The target is a stress responsive protein from Eubacteriales bacteria. Its binding site is mostly helical, with acidic residues on one side, arginines on the other and a few strands alongside.

Target sequence: MIKHVVCQKFADKQDAQQAAEMLRALVGVIPSLKSMEVGIDFLGSERSYDLVLIAEFENEEGLHAYDAHPAHGEVRKFIRAHRTGTVSVDFYC

The starting design is an 84-residue minibinder: GIEEARRLYRKLAALVRKIKRVFAEEGRDDDVADEFSEEAISIFEEADAYLEEAIREGVPGARRLRRRLKRLLREAFKLLSDGV

A model of the two together, with the target as the first chain:
């Protein structure tokens, strides 16, 4: 199993809400995406990001198929247009 | 068969070299990276299907080629990943 964890920042916090809805909608659309949890930050500290996704894949090939999937590509275009920062970690579990 | 998988492995290797060259010469463009990503995963999936069959049939070298193919895909996505 692989976990794909991404944090995103947005200047407009309504864009974080929109991104979360788009990300959650990918479950059941992308065959390799085993699960997706999306959270909106409640603390708002100086080091806080606005959104986190936690996705699971069976293997690396599944993560790469997700990354290349057209449905993910549409979500990615929205996020790229609005985000001001991102960090990620991919790990085996 | 395994010969088709070898051809597709070489095709993916050539694609990785092309990605490096294009990004070095023209800079990284997100739409171009998306197109390369679709191509890379398409080549991989076709090659992997041949290798799954070859492994079931006990063809010598098929498991090693599959490991090499997976490492090559990882190399491609280190270049192409966009953090989403």
């Amino acid at each position: 199993m692989i976990k794909h964890v991404v944090c995103q920042k947005f200047a407009d916090k309504q864009d974080a809400q929109q991104a979360a809805e788009m990300l959650r909608a990918l479950v059941g659309v992308i065959p390799s995406l085993k699960s997706m949890e999306v959270g909106i930050d409640f603390l708002g500290s100086e080091r806080s990001y606005d959104l986190v996704l936690i996705a699971e894949f069976e293997n690396e090939e599944g993560l790469h198929a997700y990354d290349a999937h057209p449905a993910h590509g549409e979500v990615r275009k929205f996020i790229r247009a609005h985000r001001t920062g991102t960090v990620s970690v991919d790990f085996y579990c | 068969g395994i010969e088709e998988a070898r051809r597709l492995y070489r095709k993916l290797a050539a694609l990785v070299r092309k990605i490096k060259r294009v990004f070095a010469e023209e800079g990284r463009d997100d739409d171009v990276a998306d197109e390369f990503s679709e191509e890379a995963i398409s080549i991989f999936e076709e090659a992997d299907a041949y290798l799954e069959e070859a492994i079931r049939e006990g063809v010598p070298g098929a498991r090693r080629l599959r490991r090499r193919l997976k490492r090559l895909l990882r190399e491609a996505f280190k270049l192409l990943s966009d953090g989403v």

All structures here come from a model, and the effects on binding are predicted from them rather than measured. Each mutant is built on, and compared with, the best design so far, called the reference.

## S37P/R74K

The S37P/R74K mutant scores below the starting design. Binder position 37, in helix 2, still rests on the target's Ala68, and position 74, in helix 3, keeps its salt bridge to the target's Glu60. The contacts don't explain the drop. Proline may strain the helix, but either substitution could be responsible.

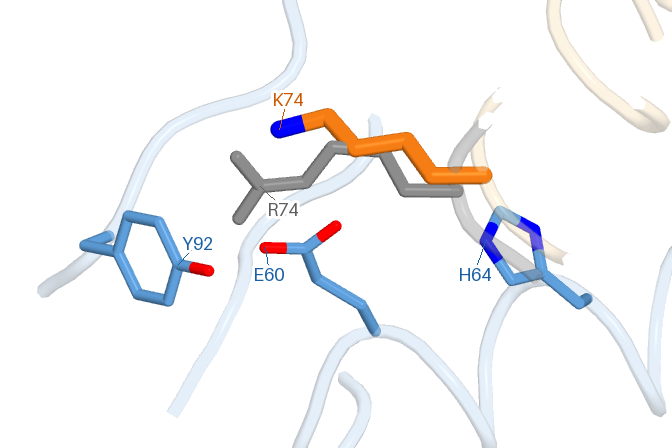
R74K near target Glu60, His64 and Tyr92, with the old side chain gray, the new one orange and target residues blue. Dashes in these pictures mark polar contacts in a single prediction; some don't hold up in repeat predictions, and the text doesn't count them.

## D34Y

D34Y also scores below the reference. In helix 2, the binder's Asp34 forms salt bridges with the target's Arg76 and Arg80. Tyrosine gives these up to lie against target Ala68 and Pro70, and the new packing apparently cannot replace the charge pairing.

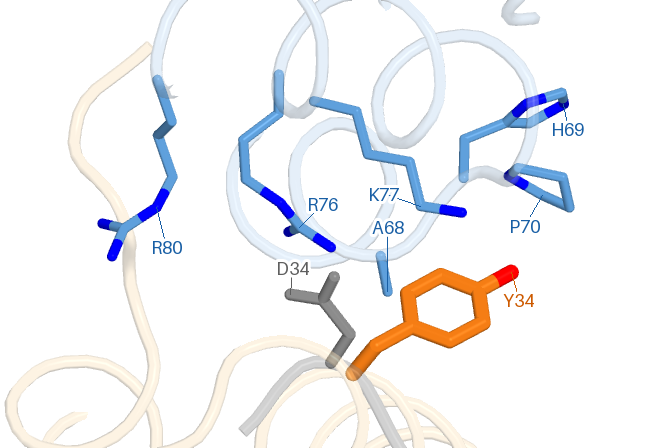
D34Y with target Ala68, Pro70, Arg76 and Arg80.

## S37F

With S37F, the design scores below the reference. Serine touches only the target's Ala68, while phenylalanine also reaches His64 and Asp67. However, the binder's Ile41, a helical turn away, loses contact with target Ala65 and Ala68, suggesting that the ring crowds its neighbor.

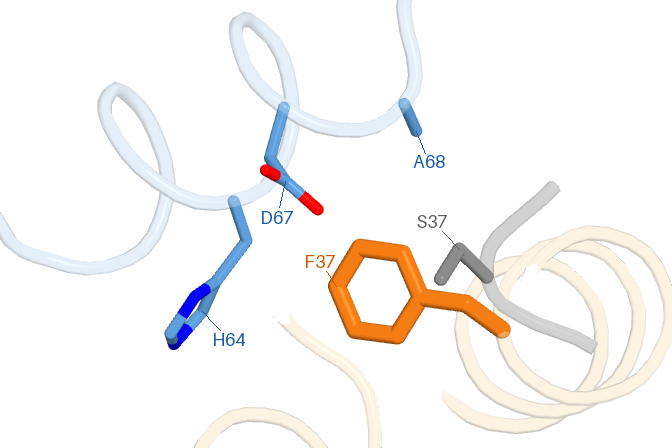
S37F beside target His64, Asp67 and Ala68.

## R74P/V84L

R74P/V84L scores far below the reference. Beforehand, the binder's Arg74 pairs with target Glu60, and its final residue, Val84, nestles against target His72, Arg76 and Ile79. The mutant cannot be placed reliably on the target. Lost charge, a proline in helix 3 and a larger terminal residue are all possible causes.

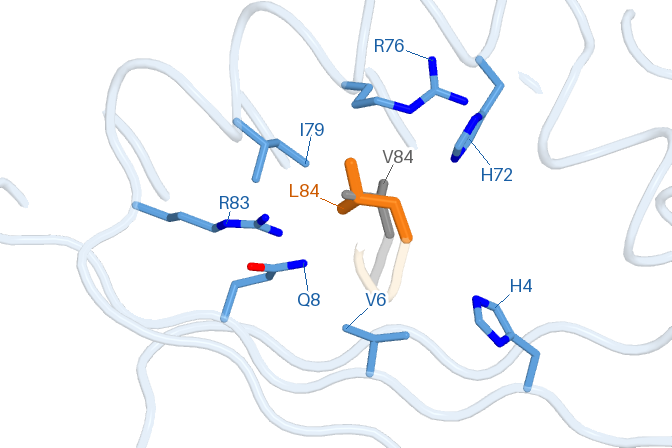
V84L with target His4, His72, Arg76 and Ile79.

## R74H/D82I

Together, R74H/D82I score below the reference. They replace the binder's Arg74 and loop residue Asp82, which form salt bridges with target Glu60 and Arg80, respectively. Losing those charges plausibly hurts, though the modelled complex is too uncertain to show what the new side chains do.

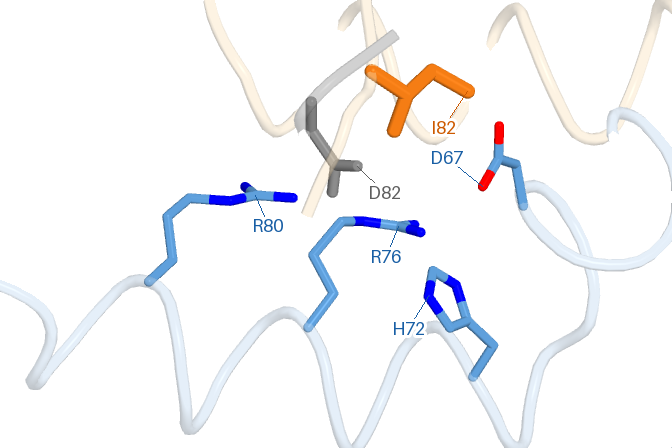
D82I near target Asp67, His72, Arg76 and Arg80.

## D34W

The D34W mutant scores below the reference, and no dependable binding arrangement emerges. Like tyrosine, tryptophan puts a large neutral ring where aspartate paired with the target's Arg76 and Arg80. Both results suggest that a small acid suits this spot better.

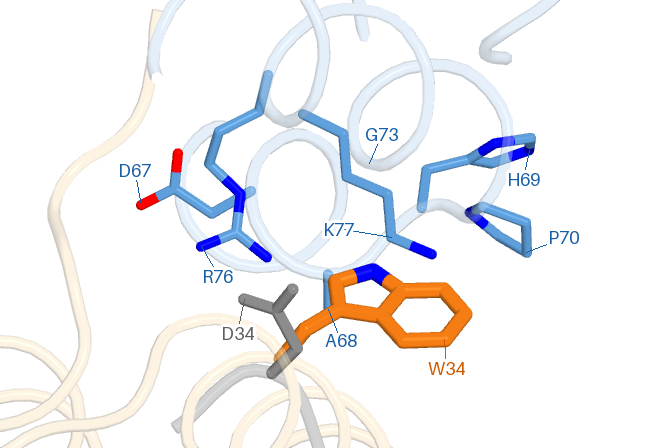
D34W with target Ala68, Pro70 and Arg76.

## E46A

E46A scores about level with the reference and is not kept. Neither glutamate nor alanine at this helix 2 position makes lasting contact with the target, which probably explains the indifference.

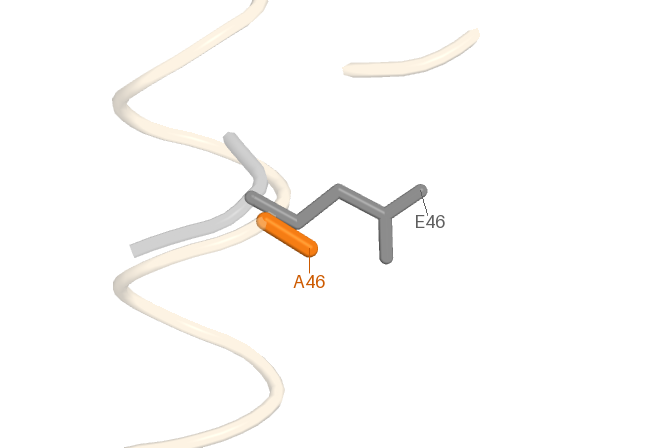
E46A, with no target residue close enough to be drawn.

## V84T

V84T scores above the reference and is carried forward. Threonine is about the size of valine and still sits against the target's Arg76 and Ile79, but its hydroxyl adds a hydrogen bond to His72. Its backbone stays bonded to target His72 and trades His4 for Tyr66. A small polar group seems well suited to the neighboring histidine.

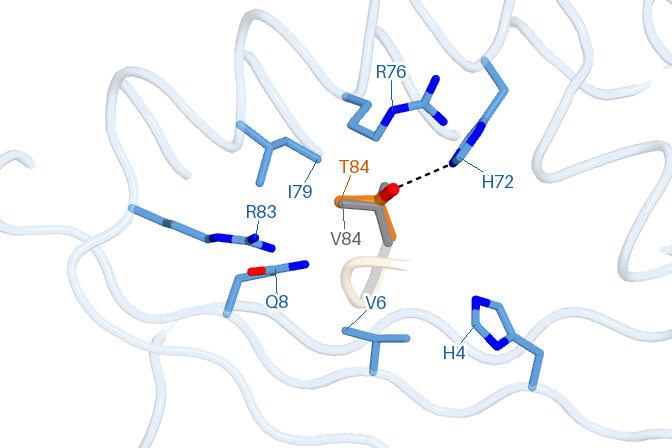
V84T among target His4, His72, Arg76 and Ile79.

## D30R

D30R scores far below the new reference. The binder's Asp30, in helix 2, lies against the target's Arg80 and forms a salt bridge with it. Arginine reverses the charge, so repulsion is a likely cause, although the mutant's position on the target is unresolved.

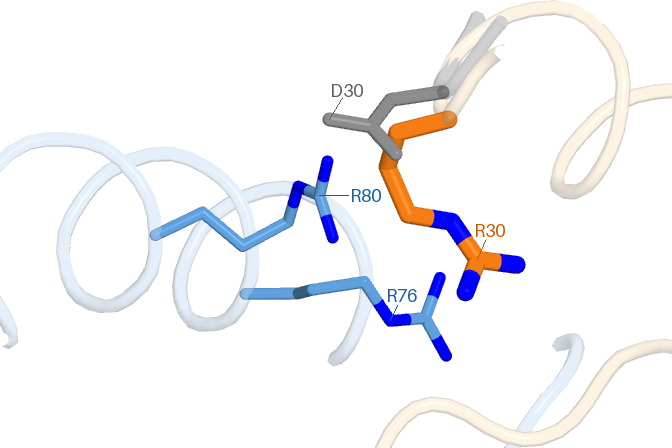
D30R near target Arg76 and Arg80.

## S37L

The S37L substitution scores below the reference. Leucine keeps serine's contact with the target's Ala68 and extends to Asp67. As with phenylalanine, covering a carboxylate with a nonpolar group may cost more than the packing returns.

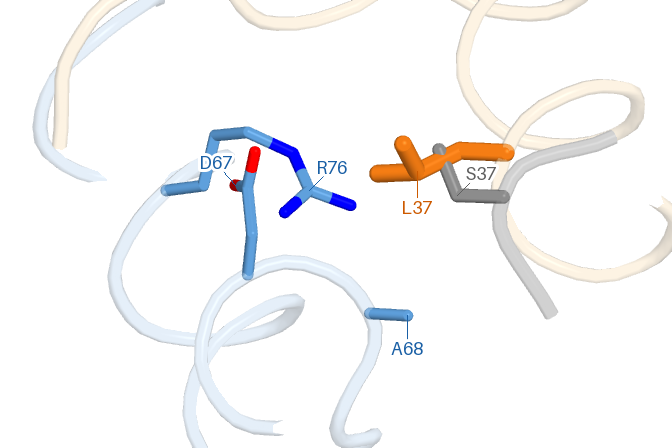
S37L beside target Asp67, Ala68 and Arg76.

## S37R

S37R scores above the reference and joins V84T in the design. Arginine spans the target's Asp67, Ala68 and Arg76 and, unlike serine or leucine, forms a salt bridge with Asp67. That pairing appears to outweigh the nearby positive charge of Arg76. Elsewhere, binder Asp31 gains a salt bridge to target Lys77, while binder Asp34 loses its link to target Arg80.

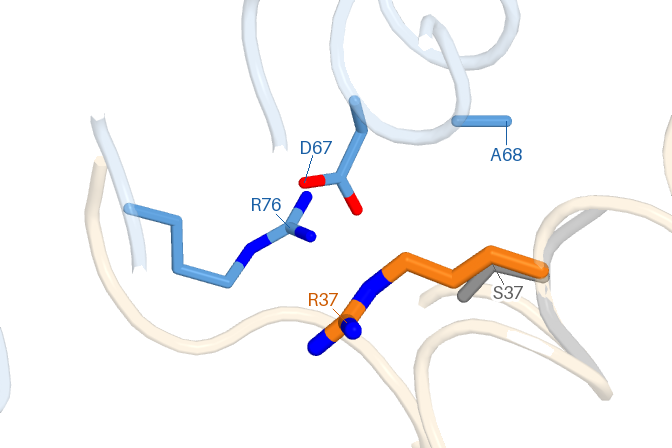
S37R beside target Asp67, Ala68 and Arg76.

## E38P/I41M

The double mutant E38P/I41M scores above the reference and takes its place. In helix 2, Glu38 only grazes the target's Ala68 and Pro70, and proline just brushes Ala68. Binder Met41 covers the same target residues as isoleucine: His64, Ala65 and Ala68.

Nearby charges rearrange, with binder Asp34 switching from target Arg76 to Arg80 and binder Asp31 releasing target Lys77. Flexible methionine may fit better, or proline may adjust the helix, but neither can be credited alone.

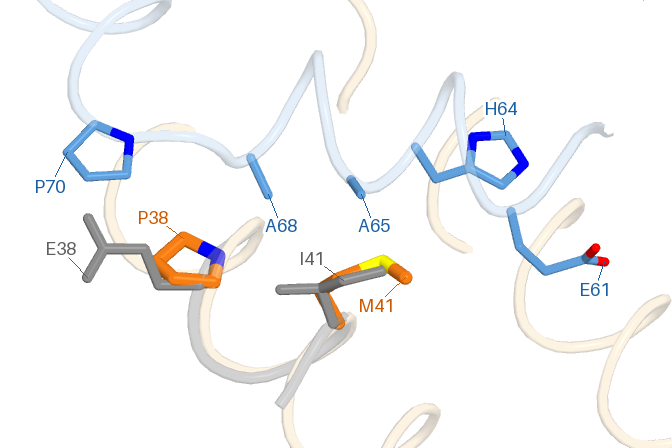
I41M and E38P with target His64, Ala65, Ala68 and Pro70.

## D82M

With D82M, the design scores below the reference. The binder's Asp82 now forms salt bridges with the target's Arg76 and Arg80. Methionine touches both and preserves the backbone hydrogen bond to target Arg83, so the missing negative charge is the likeliest explanation.

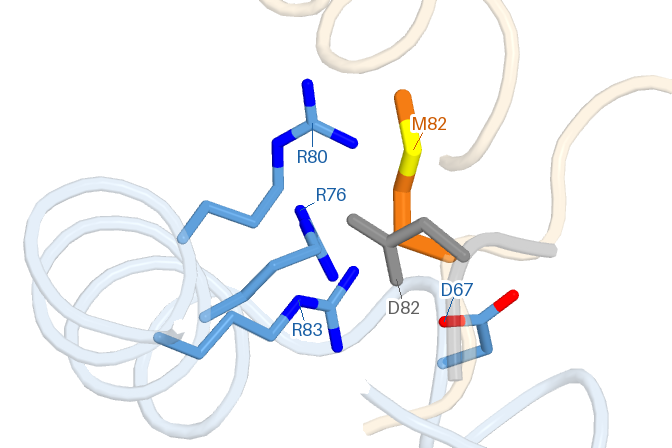
D82M among target Asp67, Arg76, Arg80 and Arg83.

## D30E

D30E scores on a par with the reference, so aspartate stays. Glutamate maintains the packing and salt bridge with the target's Arg80, although binder Asp82 loses its own bridge to that arginine. Either acid seems to serve at position 30.

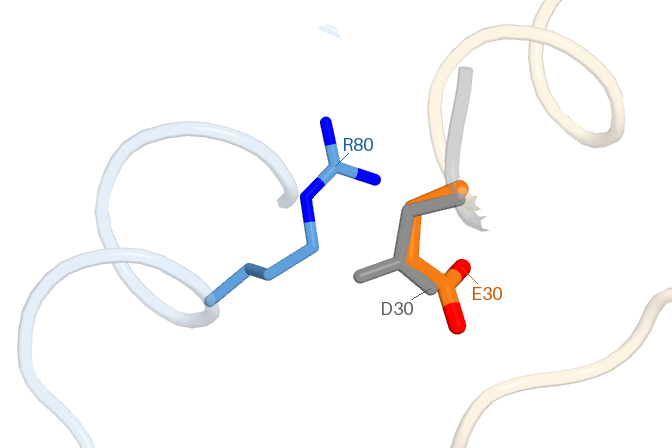
D30E next to target Arg80.

## D30N/K70Y

D30N/K70Y scores below the reference. Binder Asn30 still touches the target's Arg80 but cannot form a salt bridge. In helix 3, Tyr70 keeps lysine's contact with target Glu61 and adds a hydrogen bond to it. A need for negative charge would fit every position 30 result, but the tyrosine's effect is not isolated.

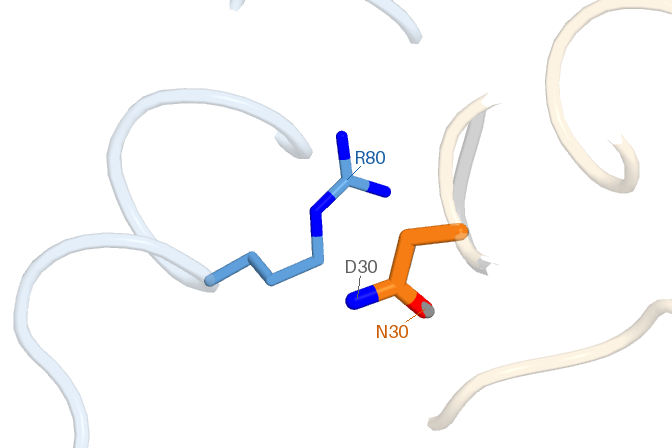
D30N next to target Arg80.

## T84F

The T84F mutant scores far below the reference. Phenylalanine spreads across the target's His72, Arg76, Ile79, Arg80 and Arg83, but threonine's hydrogen bonds to Tyr66 and His72 disappear, and the backbone bonds to target His4 instead. The ring is probably too bulky for the chain's end to sit as before.

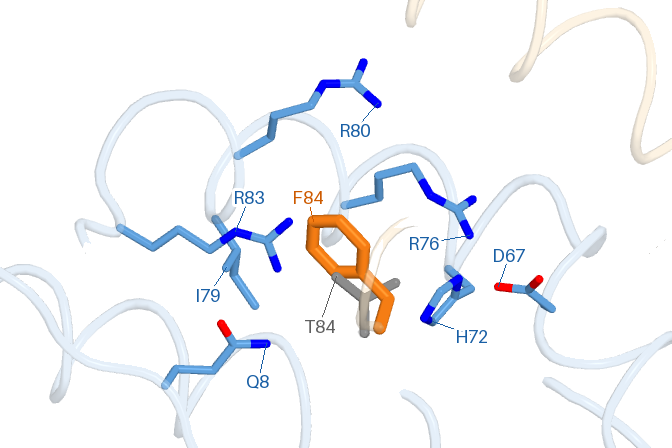
T84F among target His72, Arg76, Ile79, Arg80 and Arg83.

## M41Y

M41Y scores below the reference. Tyrosine meets the same target residues as methionine, His64, Ala65 and Ala68, so the contacts offer no clear reason. A rigid ring may conform less well to this patch than a flexible chain.

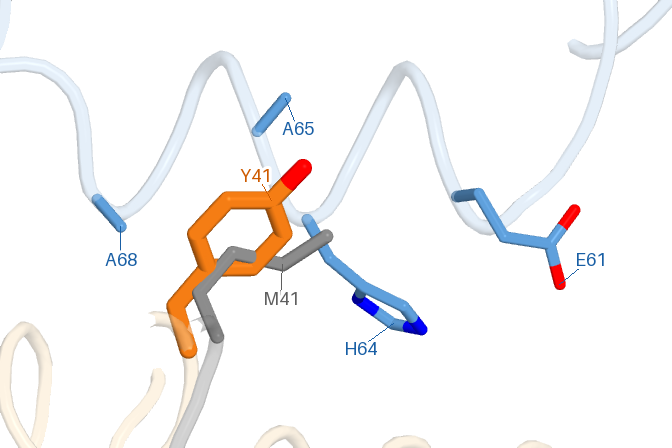
M41Y with target Glu61, His64, Ala65 and Ala68.

## T84V

T84V, which restores the original terminal residue, scores below the reference. Valine loses the side-chain hydrogen bond to the target's His72 and the contact with Ile79, and its backbone shifts from target Tyr66 back to His4. This supports the idea that threonine's hydroxyl matters.

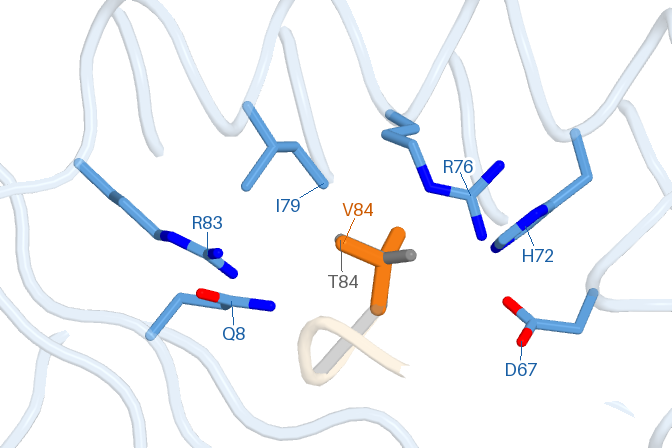
T84V near target His72, Arg76 and Ile79.

## R37M/M41Q

Combining R37M/M41Q gives a design that scores far below the reference. Binder Met37 still touches the target's Asp67 and Ala68, but without arginine's salt bridge. Binder Gln41 retains target Ala68 while losing His64 and Ala65. Both losses may contribute, and their shares cannot be separated.

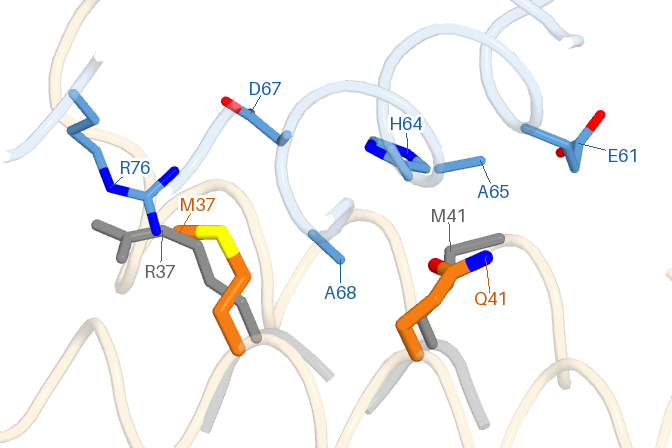
R37M and M41Q with target His64, Ala65, Asp67 and Ala68.

## The final design

The best design carries S37R/E38P/I41M/V84T. It scores far above the starting design, and its interface is predicted with confidence.

Final sequence: GIEEARRLYRKLAALVRKIKRVFAEEGRDDDVADEFRPEAMSIFEEADAYLEEAIREGVPGARRLRRRLKRLLREAFKLLSDGT

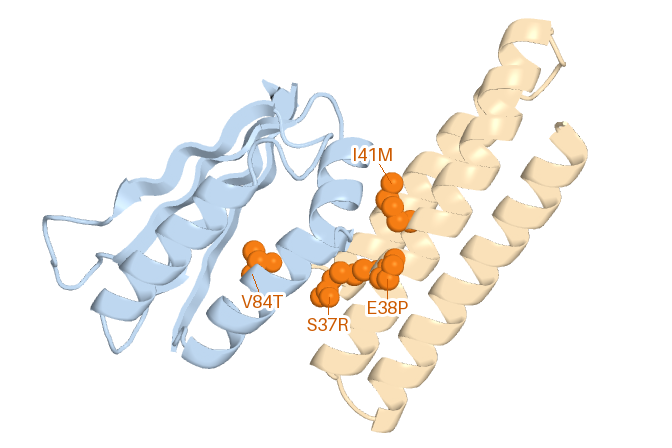
The whole final complex, with the target pale blue, the binder pale orange and side chains that differ from the start as orange spheres.

## What this target wants

The predictions favor a binder that complements the site's charges. Acids at binder positions 30, 34 and 82 face the target's Arg80, with Asp82 also reaching Arg76. Arginine at binder position 37 pairs with target Asp67, and at 74 with target Glu60.

For packing, the favored design lays Met41 over the target's His64, Ala65 and Ala68, though its advantage over isoleucine is seen only together with binder Pro38. The binder's Phe44, Lys70, Leu73 and Phe77 add contacts around target Glu61, His64 and Asp67, but none is tested alone. At the chain's end, the predictions prefer a small, polar threonine at position 84, hydrogen-bonded to target His72 and supported by backbone bonds from binder residues 82 to 84.

They disfavor removing or reversing the interface acids, placing hydrophobic side chains at position 37, and putting aromatic rings at 34, 41 or 84. On this surface, matched charges and hydrogen bonds appear to do more for predicted binding than added bulk.